# Design review: a minibinder for small nuclear ribonucleoprotein G

An exposed β-strand edge poses a chemical problem in two parts. Its backbone offers hydrogen bonds only to a well-aligned partner, while the surrounding side chains mix hydrophobic surface with charged groups that are costly to take out of water. The site considered here, on small nuclear ribonucleoprotein G from Bilateria, is of this kind.

Target sequence: MSKAHPPELKKFMDKKLSLKLNGGRHVQGILRGFDPFMNLVIDECVEMATSGQQNNIGMVVIRGNSIIMLEALERV

Starting minibinder, 70 residues: GRIIVRGPLFKLTLELDEQGNILMIKIDAEDPSPPVLQKVVEEVREIAPLYGEENERTLLAFADDFEAAQ

All structures and outcomes below reflect a computational model's view of the interface, and none is a laboratory measurement.

At the start, binder strand 3 pairs with the target, with backbone hydrogen bonds running from binder L23, I25 and I27 to target R63, V61 and M59, respectively. Binder helix 2 lays F62, D65, F66 and A69 across the adjoining surface. Each candidate in this ranked series makes one replacement in the parent sequence, meaning the best design so far, and is compared with it.

## The middle of strand 3 and the flank of helix 2

With I25F, predicted affinity decreases sharply. Binder I25 makes a backbone hydrogen bond to target V61 in the middle of the paired strand, whereas the phenylalanine candidate has no reliably modelled binding mode. The ring may be too bulky for this position.

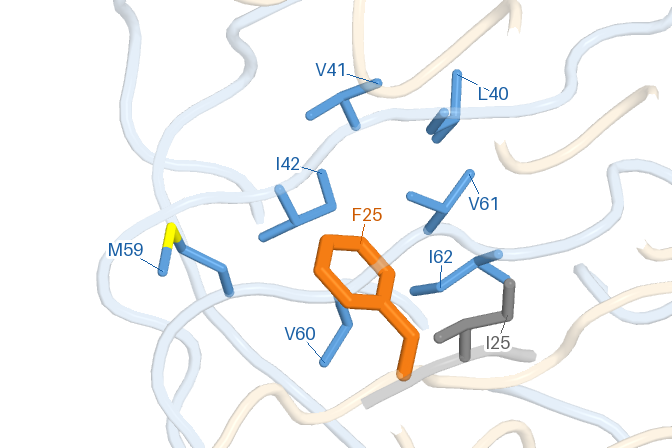
I25F is overlaid on the parent's pose near target V41, M59, V61 and I62, with the old side chain gray, the new one orange and target residues blue. Dashes in these pictures mark polar contacts in a single prediction; the text counts only contacts that most of the models share.

A61R, on helix 2, is predicted to improve binding. The alanine only grazes target N39, while the arginine reaches target D35 and F37. Its positive charge may ease the close approach of two acids, binder D65 and target D35. A61R joins the parent sequence.

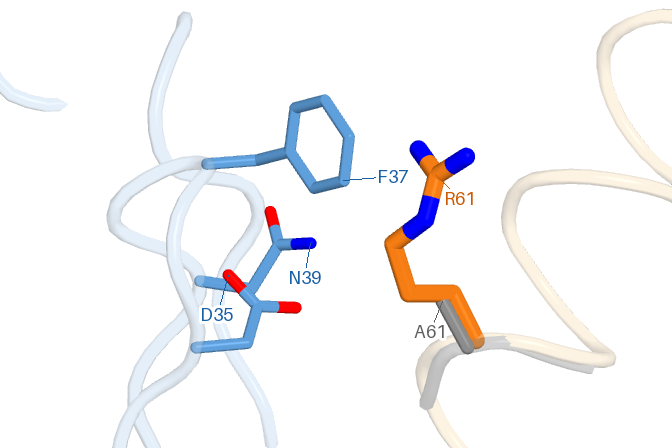
A61R is shown with target D35, F37 and N39.

I25L is predicted to boost binding greatly. Leucine keeps the backbone hydrogen bond to target V61 and also packs against that valine. Since leucine and isoleucine are the same size, the likely cause is shape: branching one carbon farther from the backbone seems to fit better. The replacement is carried forward.

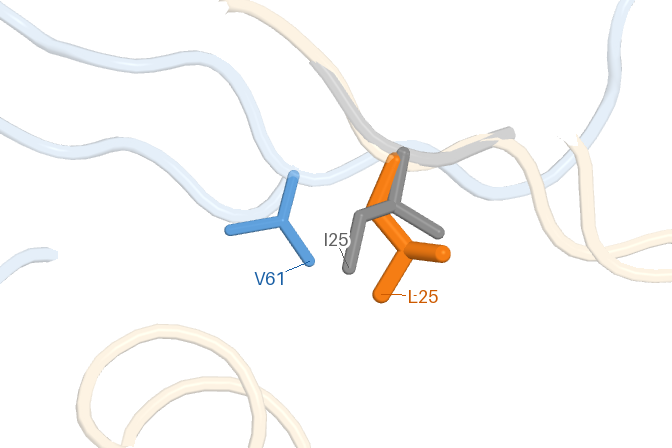
I25L appears beside target V61.

## The C-terminal turns of helix 2

D65Y is predicted to impair binding severely. Binder D65 rests against target D35 despite their like charges, and with tyrosine the model cannot place the binder with confidence. Any relief from removing the charge is perhaps outweighed by the difficulty of housing a large ring.

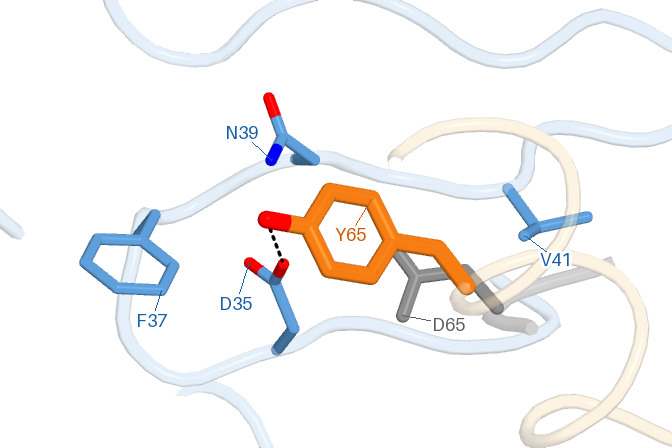
D65Y is shown with target D35, F37, N39 and V41.

F66I leaves predicted affinity about the same. In the parent sequence, binder F66 touches target M59 and V61, and isoleucine retains only V61. An aromatic ring appears unnecessary here, but without a gain F66 stays.

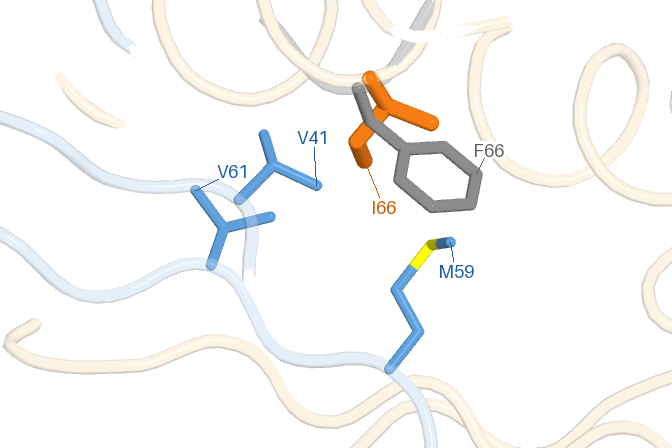
F66I is drawn among target V41, M59 and V61.

Predicted affinity decreases with A69W. Alanine sits against target R32 and V41, and tryptophan keeps both while extending to target D43 and M59. The added contacts do not explain the loss, though crowding or partial burial of the target's charges could contribute.

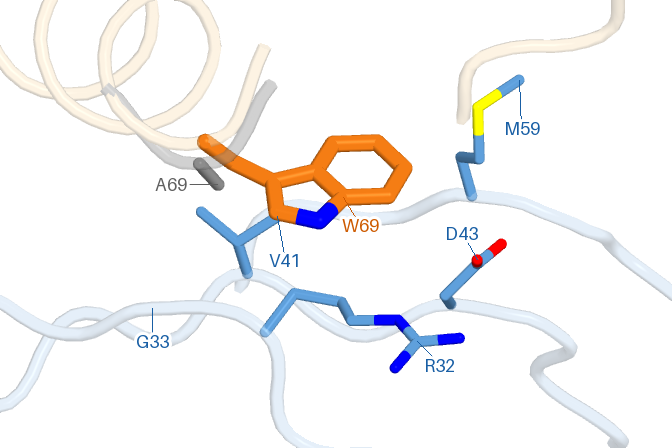
A69W appears with target R32, V41, D43 and M59.

## Opposite target V61 and D35

L25Y is predicted to diminish binding greatly. Where leucine supplies both a backbone hydrogen bond and packing at target V61, tyrosine yields no dependable complex. Together with I25F, this suggests that an aromatic ring at this position interferes with strand pairing.

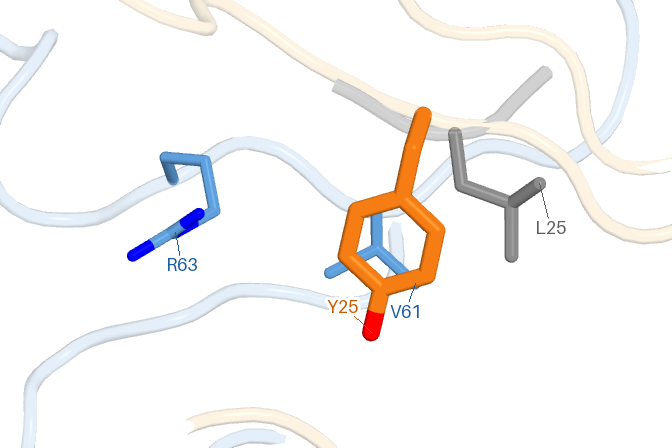
L25Y is shown near target V61 and R63.

With D65V, predicted affinity increases. Valine removes the like-charge pairing with target D35, still touches that residue, and adds packing against target F34 and V41. Elsewhere, binder T58 now meets target R63, and binder F66 regains target V41. A compact, uncharged side chain plausibly lets the helix settle where tyrosine cannot. D65V enters the parent sequence alongside I25L and A61R.

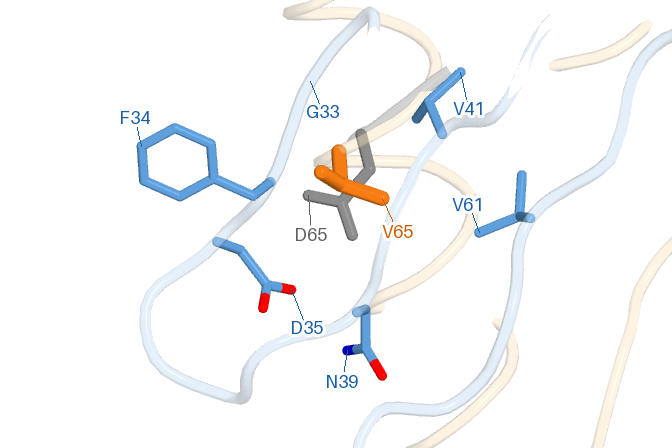
D65V is drawn with target residues including F34, D35 and V41.

## Beside the target's F37 loop

R61M makes little difference to predicted binding. Methionine lies against target F37 as arginine does, so a positive charge seems dispensable in this background. Binder T58 gains a hydrogen bond to target R63, while binder L23 loses its contact with target S66. The parent sequence keeps R61.

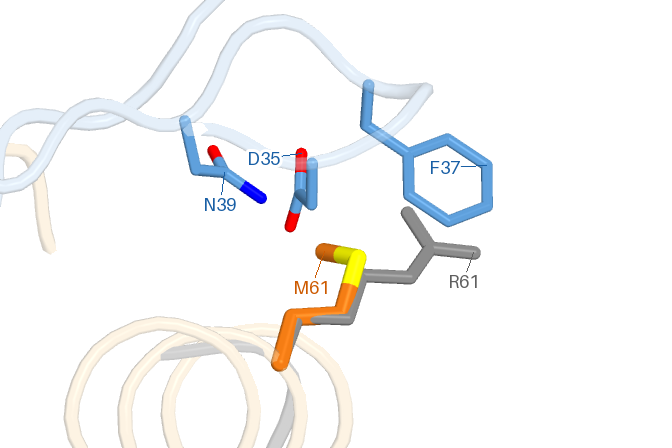
R61M appears beside target D35, F37 and N39.

The reversion R61A also leaves predicted affinity essentially unchanged. Alanine gives up target F37 and only brushes target D35 and N39, so the F37 contact appears to be worth little. Arginine's earlier benefit may have depended on offsetting binder D65, a charge that is now gone. The reversion is not adopted.

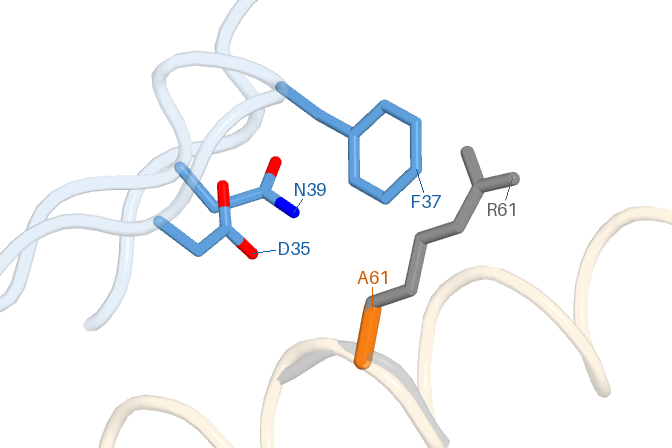
R61A is shown with target D35, F37 and N39.

## Around target M59 and V60

Predicted binding holds steady with K26I, on strand 3. Lysine lies across target I57 and V60, while isoleucine reaches only V60. The hydrocarbon part of lysine probably provides adequate cover already, and K26 remains.

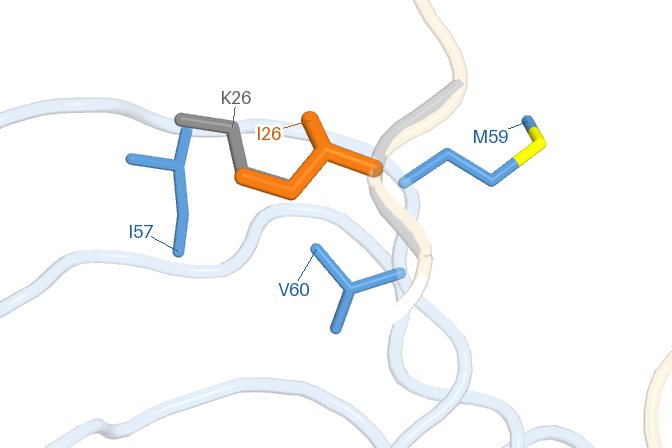
K26I is drawn near target I57, M59 and V60.

L37W, on helix 1, has no appreciable effect on predicted affinity. Both side chains touch target M59, and the larger ring finds no further partner. This position seems to accept bulk without benefiting from it, so leucine stays.

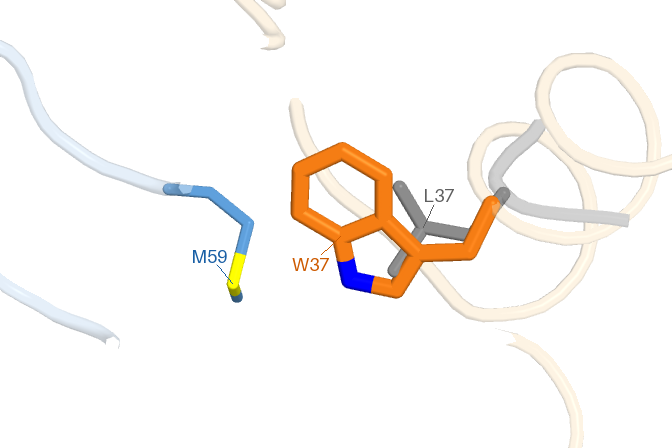
L37W appears next to target M59.

For I27V, predicted binding is about level with the parent sequence. The backbone hydrogen bond to target M59 persists, as expected when one strand-favoring residue replaces another. Binder F66 loses touch with target V41 at no evident cost. I27 is retained.

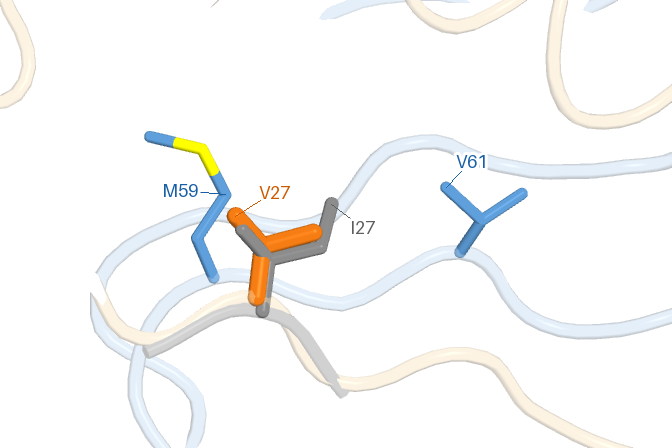
I27V is shown with target M59 and V61.

## Helix 2 between target F34 and R63

V65M is predicted to impair binding severely. Methionine keeps valine's contacts with target F34, D35 and V41 and adds target N39 and L40, while binder F66 loses target V41. That same loss is harmless in I27V, so it is unlikely to be the whole cause. Taken with D65Y, the result suggests that a long or bulky side chain here disturbs the seating of the helix.

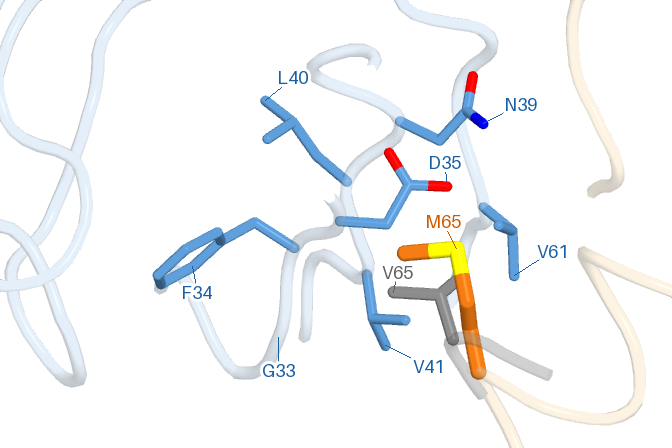
V65M is drawn among target F34, D35, N39, L40 and V41.

E54R barely alters predicted affinity. Binder E54 forms a salt bridge with target R63, whereas arginine has no consistent partner on the target. The bridge evidently adds little, perhaps because water competes for both charges. The parent sequence keeps E54.

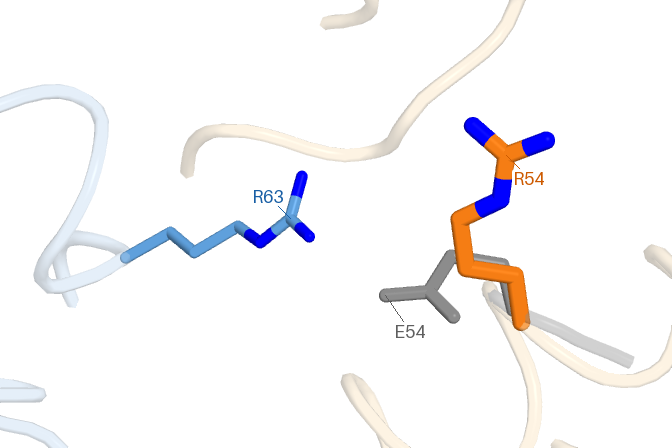
E54R appears with target R63.

R61N is predicted to leave binding much as it is. Asparagine touches target F37, as arginine does, and is not carried forward. With binder V65 present, charged, polar, hydrophobic and small side chains all fare similarly at binder position 61.

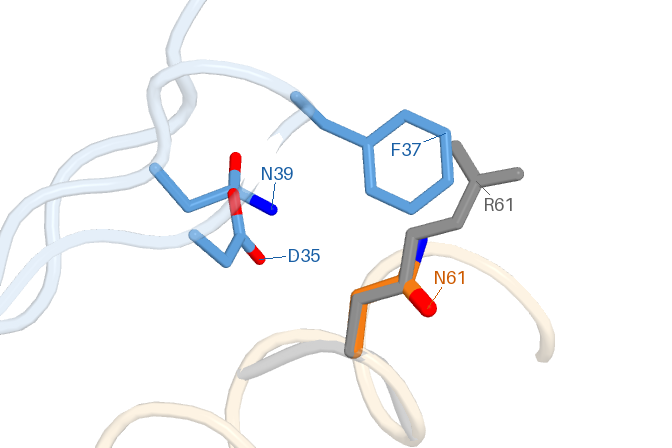
R61N is shown beside target D35, F37 and N39.

F62I is predicted to diminish binding. The phenylalanine spans target N39, V61, I62 and R63, of which isoleucine keeps only V61. Binder L25 also loses its packing against target V61, and binder A69 loses target R32, although binder L23 gains a backbone hydrogen bond to target S66. The ring seems to help position both helix and strand.

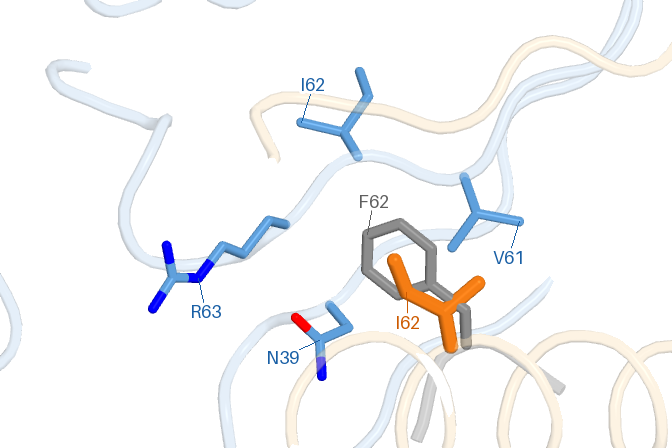
F62I is drawn with target N39, V61, I62 and R63.

## The interface as a whole

The best design is I25L+A61R+D65V. Its interface is modelled with confidence, and its predicted binding is greatly improved over the start.

Final sequence: GRIIVRGPLFKLTLELDEQGNILMLKIDAEDPSPPVLQKVVEEVREIAPLYGEENERTLLRFADVFEAAQ

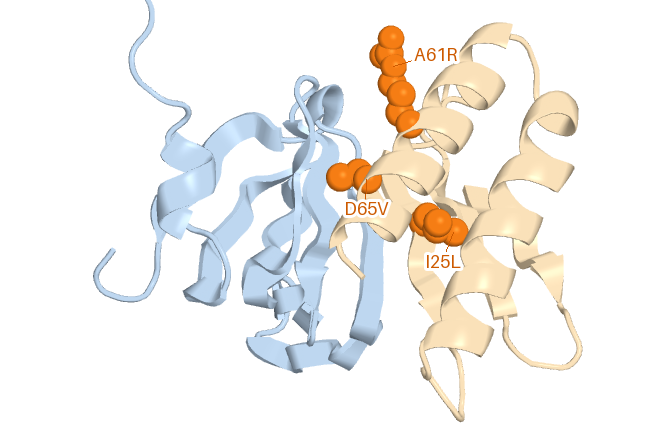
The final complex has the target in pale blue and the binder in pale orange, with the side chains of I25L+A61R+D65V as orange spheres.

The predictions favor a binder that pairs positions 23, 25 and 27 with the target backbone from M59 to R63 and surrounds target V61 with hydrophobic side chains. The clearest preferences on the binder are leucine at 25, phenylalanine at 62 and a compact, uncharged valine at 65, with alanine preferred to tryptophan at 69.

Binder positions 26, 27, 37, 54 and 66 tolerate the replacements tried, as does 61 once V65 is present. The salt bridge from binder E15 to target R25 and the packing of binder M24 against target V60 and I62 appear in both the starting and final models, but their worth is untested.

The predictions disfavor aromatic rings at binder position 25, aspartate and especially tyrosine or methionine at 65, and shrinking the ring at 62 to isoleucine. On this surface, they favor a side chain that fits its space over one that simply reaches more target residues.